A glutamine in a surface loop marked the site on this target, a dUTP diphosphatase from a viral metagenome. It sat at the end of an exposed strand, and a 64-residue minibinder was modelled against both. The structures and binding effects described here were predicted by computation, not measured.

Target sequence: MNSVSSNTIHEINNRPKLRLEVCDETLMNDFYSHNPPNYRTDSGFDLFMPAEMVIQPRSTVLIDLRVRAEFLRLNGGYYLYPRSSIFRTSLRLANSVGIIDAGYRGTLKVAVDNIRDEPYIVRRGDRLFQICQPSLKPFDVEFGPVNLNTERGEGGFGSTTGPLVQ

Starting binder: GYSREEVRRAILQVIALMGGRDPAEISDDPKYIKAAEKVYEEVKKRPAILMKELEELIEEALRQ

That glutamine, target Q56, formed hydrogen bonds with the backbone of binder V43, R46 and P47. A short binder strand, A48 to L50, ran alongside target M53 to I55, while the binder's first helix lay against target P57 and P119. Each round was compared with the parent, the best design up to that point.

## Round 1: E6Q

Binder E6, in the first helix, only grazed target D117 and P119. The E6Q form was predicted to grip the target about as tightly as the parent, and it was not kept. The glutamine rested against P57 and formed a hydrogen bond to the backbone of D117, but these contacts brought no evident advantage.

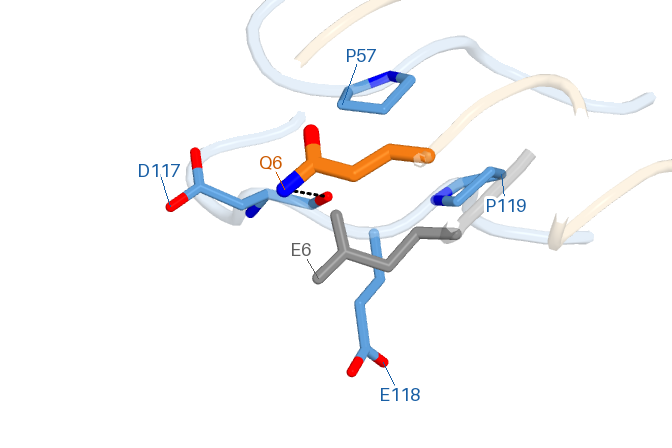
E6Q near target P57, D117, E118 and P119, with the old side chain gray, the new one orange and target residues blue. In every panel, a dashed line is a polar contact in that particular model; some don't hold up in repeat predictions, and the text doesn't count them.

## Round 2: P47A and I49F

Binder P47, in the loop before the strand, touched target V61 and bonded backbone to backbone with Q56. I49 made a similar bond with V54 and leaned on Q56. The predicted effect of P47A with I49F was weaker binding. No reliable bound arrangement emerged. Alanine may have loosened the loop, or phenylalanine crowded the strand.

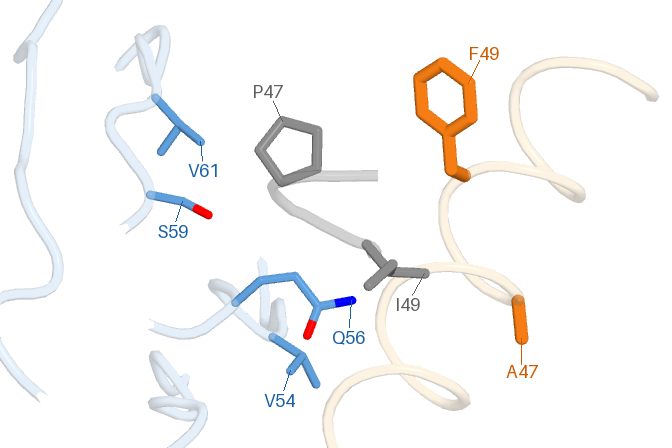
P47A and I49F overlaid on the parent's pose, beside target V54, Q56 and V61.

## Round 3: P47Q and L50V

These replacements removed the binder's proline beside target Q56 and V61 and its leucine against M53. Once they were made, the binder was expected to hold on more loosely, and its placement became uncertain. Glutamine is more flexible than proline and valine has less reach than leucine, so either could have contributed.

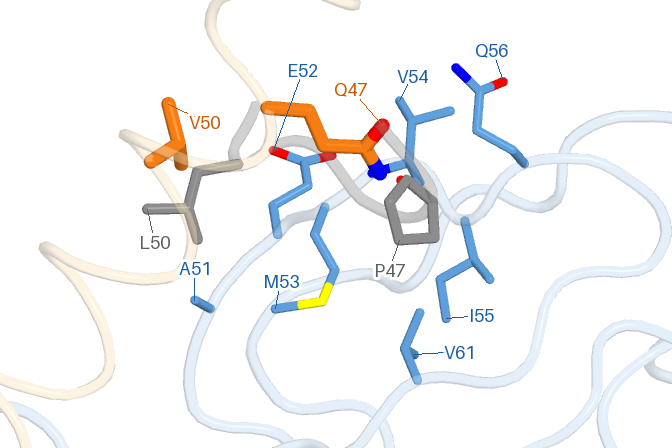
P47Q and L50V superimposed on the parent's pose, near target M53, Q56 and V61.

## Round 4: R9L and A48T

Binder R9, in the first helix, brushed target E118, while A48 nestled against I55 and V61. The computed binding outlook for R9L with A48T was negative, with no dependable pose. Threonine may have been too large for the alanine's space, although losing a positive charge near E118 could also have mattered.

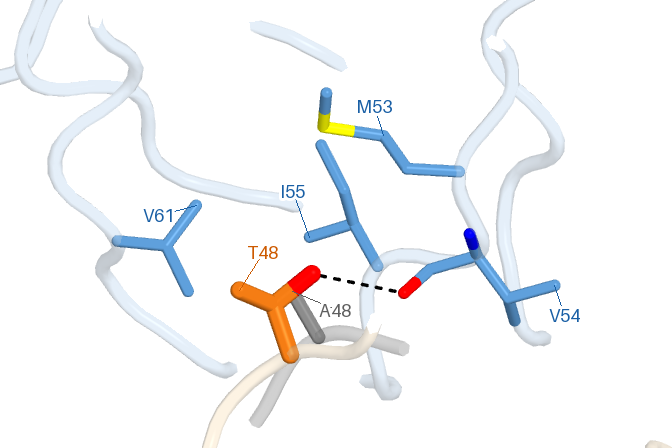
A48T beside target I55 and V61.

## Round 5: P47H

Here only the binder's proline next to target Q56 and V61 was replaced. Carrying P47H, the binder was predicted to attach less firmly, and it could not be placed with confidence. Proline's ring restricts the backbone, so it may have held the loop in shape for bonding to Q56.

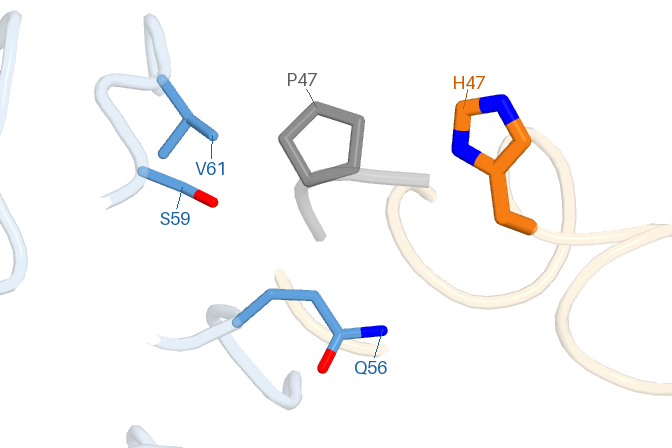
P47H laid onto the parent's pose, near target Q56, S59 and V61.

## Round 6: A48I

The methyl group of binder A48 met target I55 and V61. The A48I form gripped less tightly in the model, and its position was unresolved. Isoleucine matched the nonpolar character of these neighbours, which suggested that its branched bulk was the obstacle.

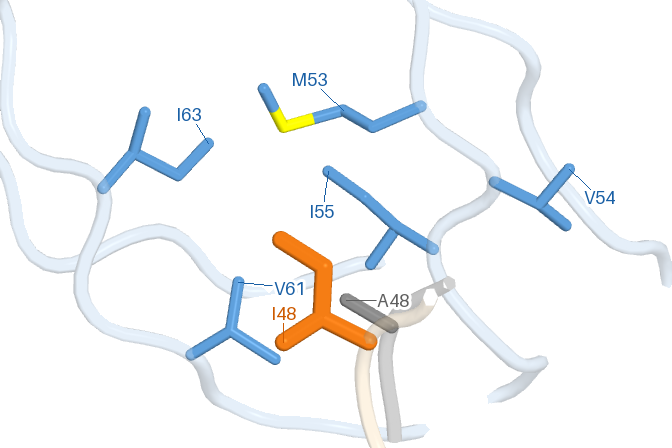
A48I among target M53, I55, V61 and I63.

## Round 7: I49P and L50Q

Binder I49 paired with the backbone of target V54, and L50 lay on M53. The expected effect of I49P with L50Q was weaker binding, and no convincing complex formed. Proline lacks the amide hydrogen used in strand pairing, and glutamine is a polar partner for methionine. Either might have disturbed the strand.

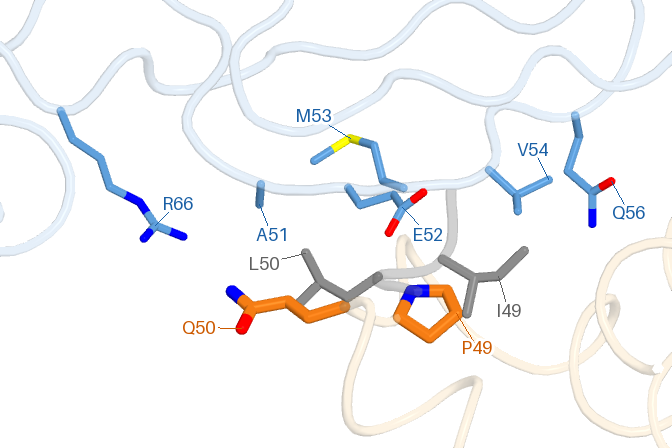
I49P and L50Q overlaid on the parent's pose, opposite target M53, V54 and Q56.

## Round 8: P47L and L50E

Binder P47 and L50 flanked the strand pairing, touching target V61 and M53 respectively. With P47L and L50E in place, the predicted grip was looser and the pose doubtful. Leucine gave up proline's rigidity, while glutamate brought a charge to a nonpolar contact; their effects could not be separated.

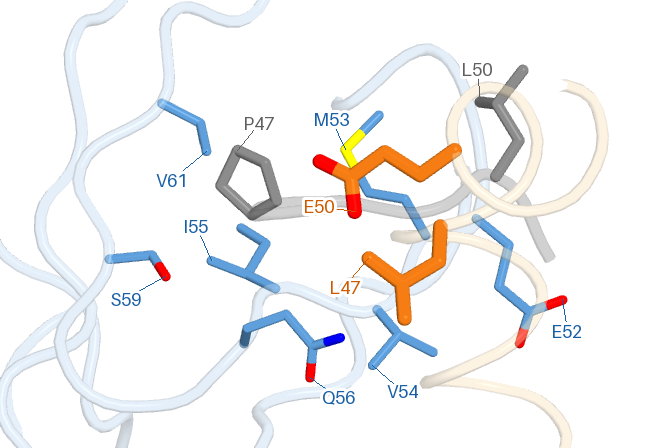
P47L and L50E set onto the parent's pose, near target E52, M53, Q56 and V61.

## Round 9: P47Y

An aromatic side chain replaced the binder's proline by target Q56 and V61. The modelled binding outlook for P47Y was negative, again without a trustworthy pose. As with histidine, a flat side-chain ring apparently could not substitute for one that constrained the backbone.

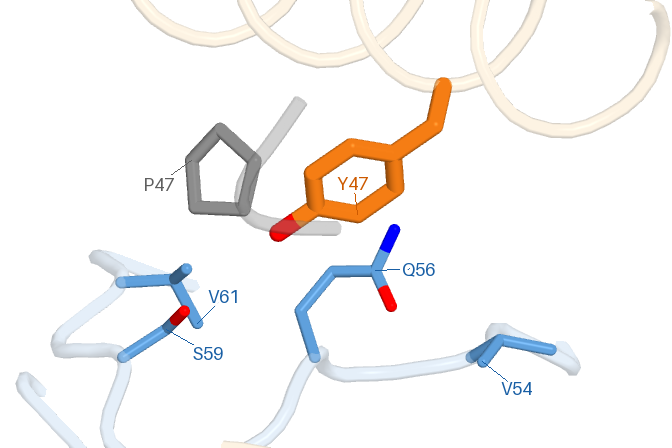
P47Y superimposed on the parent's pose, beside target Q56, S59 and V61.

## Round 10: K44Y

Binder K44, in the third helix, had no lasting contact with the target. Carrying K44Y, the binder was expected to attach about as firmly, so the parent stayed. The tyrosine found no steady partner either. Elsewhere, binder P47 met target P163, and A48 and L50 met V165, without apparent benefit.

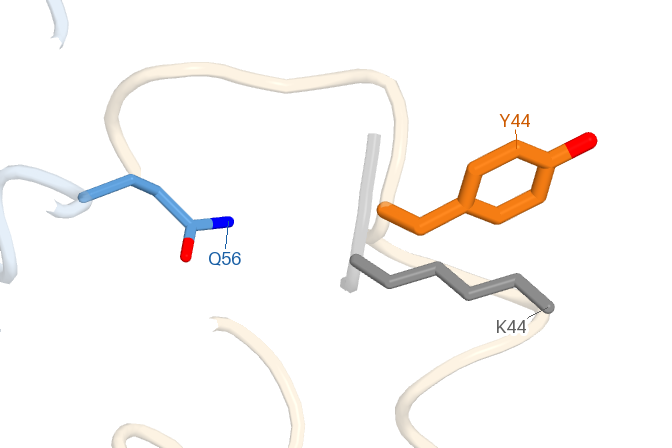
K44Y shown with target Q56.

## Round 11: A48D

This replacement put a carboxylate where binder A48 faced target I55 and V61. The A48D form was predicted to hold the target less tightly and had no well-defined placement. Burying a charge is costly, but threonine and isoleucine had also appeared in losing variants, so limited room was the simplest shared explanation.

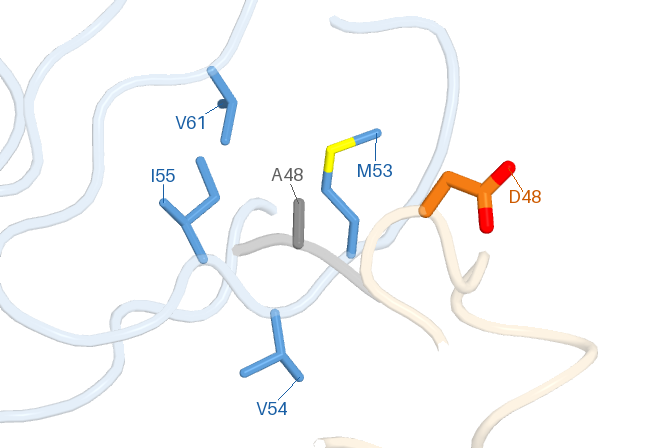
A48D laid onto the parent's pose, facing target I55 and V61.

## Round 12: A10V

Binder A10, in the first helix, rested on target P119. The computed effect of A10V was stronger binding, and this variant became the parent. Valine kept the same partner, and its extra methyl groups probably covered the nonpolar proline ring more fully.

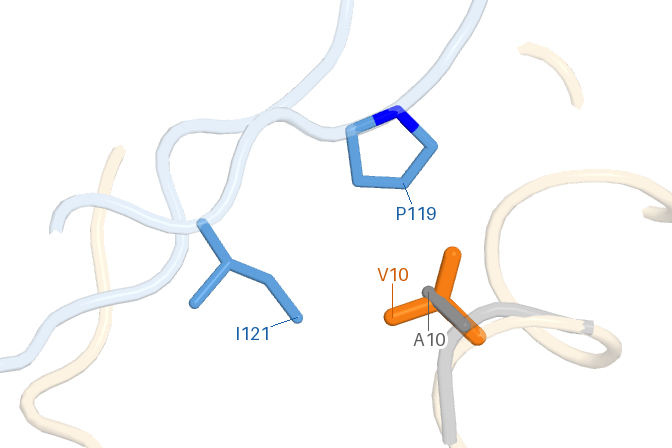
A10V next to target P119 and I121.

## Round 13: V43H and M51N

Binder V43, in the third helix, bonded through its backbone to target Q56. M51, in the fourth, made a backbone bond with E52 and touched both E52 and I121. Once V43H and M51N were made, the binder was predicted to grip far more loosely than the new parent, with no credible pose. Both replacements exchanged nonpolar side chains for polar ones, possibly undermining the packing around those bonds.

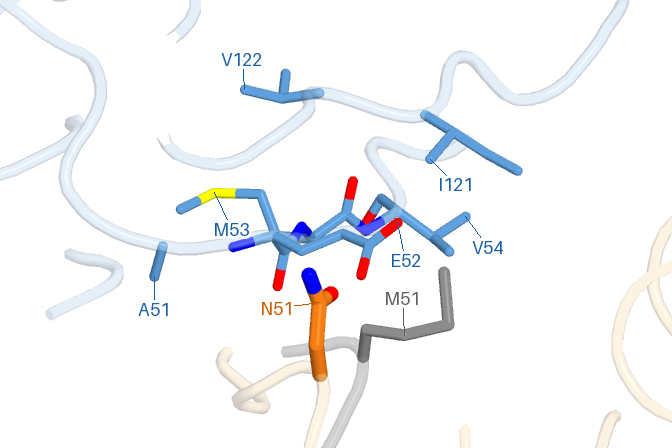
M51N overlaid on the parent's pose, near target E52, V54 and I121.

## Round 14: P47S

Binder P47 still bonded to target Q56 and touched V61. The predicted binding outlook for P47S was strongly negative, and the binder's location was uncertain. Small serine had now lost out along with the large aromatics, pointing to the missing proline more than to crowding.

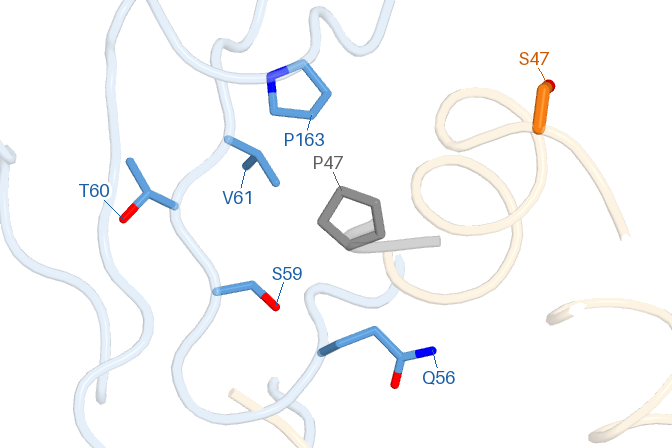
P47S placed on the parent's pose, beside target Q56, S59 and V61.

## Round 15: V10Y and L50Y

Binder V10 covered target P119, and L50 lay against M53. Carrying V10Y and L50Y, the binder was expected to attach much less firmly, and no reliable complex emerged. Tyrosine may have overfilled either contact.

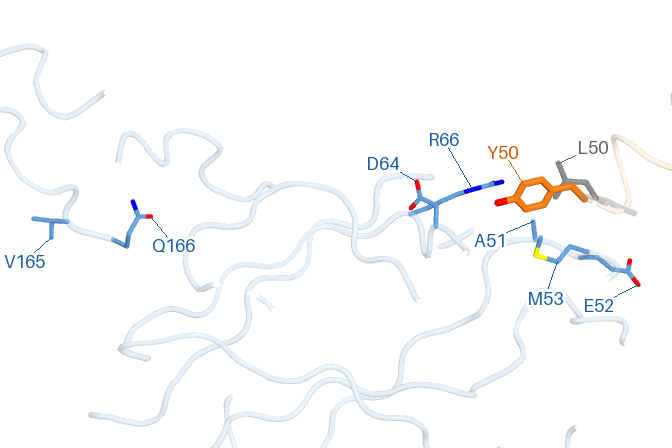
L50Y near target E52, M53 and R66.

## Round 16: V43I and L50A

The backbone of binder V43 engaged target Q56, while the side chain of L50 reached M53. The form with V43I and L50A gripped far less tightly in the prediction and lacked a settled pose. Alanine would have covered less of M53, a plausible cause, although the replacements were not tested apart.

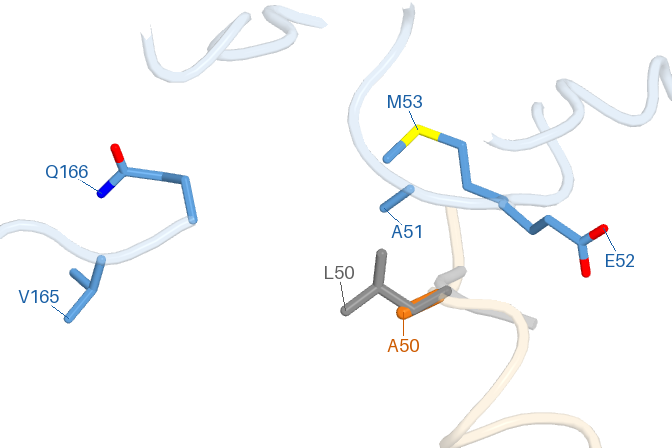
L50A opposite target E52 and M53.

## Round 17: E6Q and V43I

In the A10V parent, binder E6 lay against target E118, bringing like charges together, and V43 retained its backbone bond to Q56. The predicted effect of E6Q with V43I was much stronger binding, and both were kept.

Q6 stayed against E118 without the negative charge, and I43 preserved the bond to Q56. Binder Y2 left Q56 and P57 for D117 and E118, forming a hydrogen bond with the latter, while P47 lost contact with V61. Relief of repulsion may have helped the first helix settle. However, E6Q alone had made little difference in the starting design, and V43I was never tested alone, so neither could take sole credit.

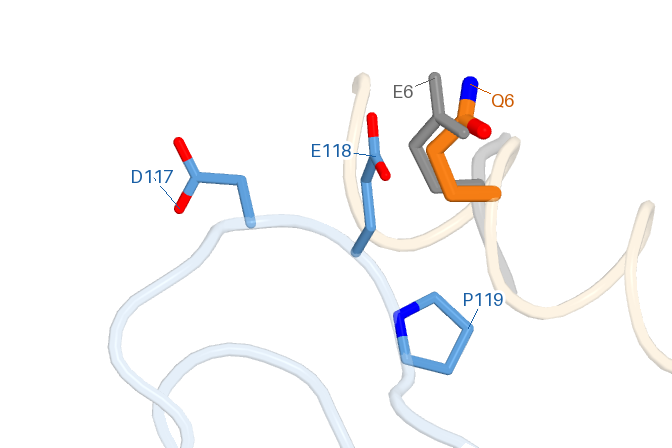
E6Q beside target D117, E118 and P119.

## The final design

The best design carried E6Q, A10V and V43I. It was predicted to bind far better than the starting binder, with a confidently modelled interface.

Final binder: GYSREQVRRVILQVIALMGGRDPAEISDDPKYIKAAEKVYEEIKKRPAILMKELEELIEEALRQ

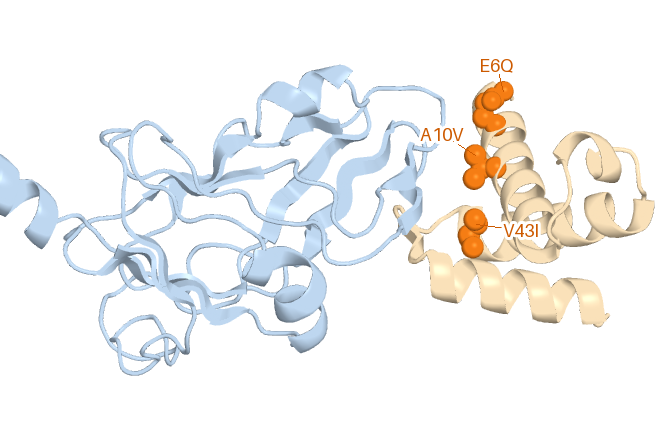
The final complex, with the target pale blue, the binder pale orange and the side chains that differ from the start as orange spheres.

## What the target wanted

The predictions favored a binder whose backbone paired with target E52, V54 and Q56 through positions 51, 49 and 47, with positions 43 and 46 also bonding to Q56. They favored proline at 47 and a small alanine at 48, against I55 and V61; every variant that altered either fared worse. Nonpolar I49, L50 and M51 also seemed worth keeping, especially the leucine on M53, though they were only changed alongside other residues.

In the first helix, the favored design set valines at 7 and 10 against target P119. Uncharged, polar Y2, S3 and Q6 met the acidic D117–E118 loop, with Q6 gaining its place together with isoleucine at 43. The predictions argued against bulk or charge at 48 and loss of the loop proline and, more tentatively, against proline within the strand, shortened, polar or aromatic side chains at 50, and a negative charge facing E118.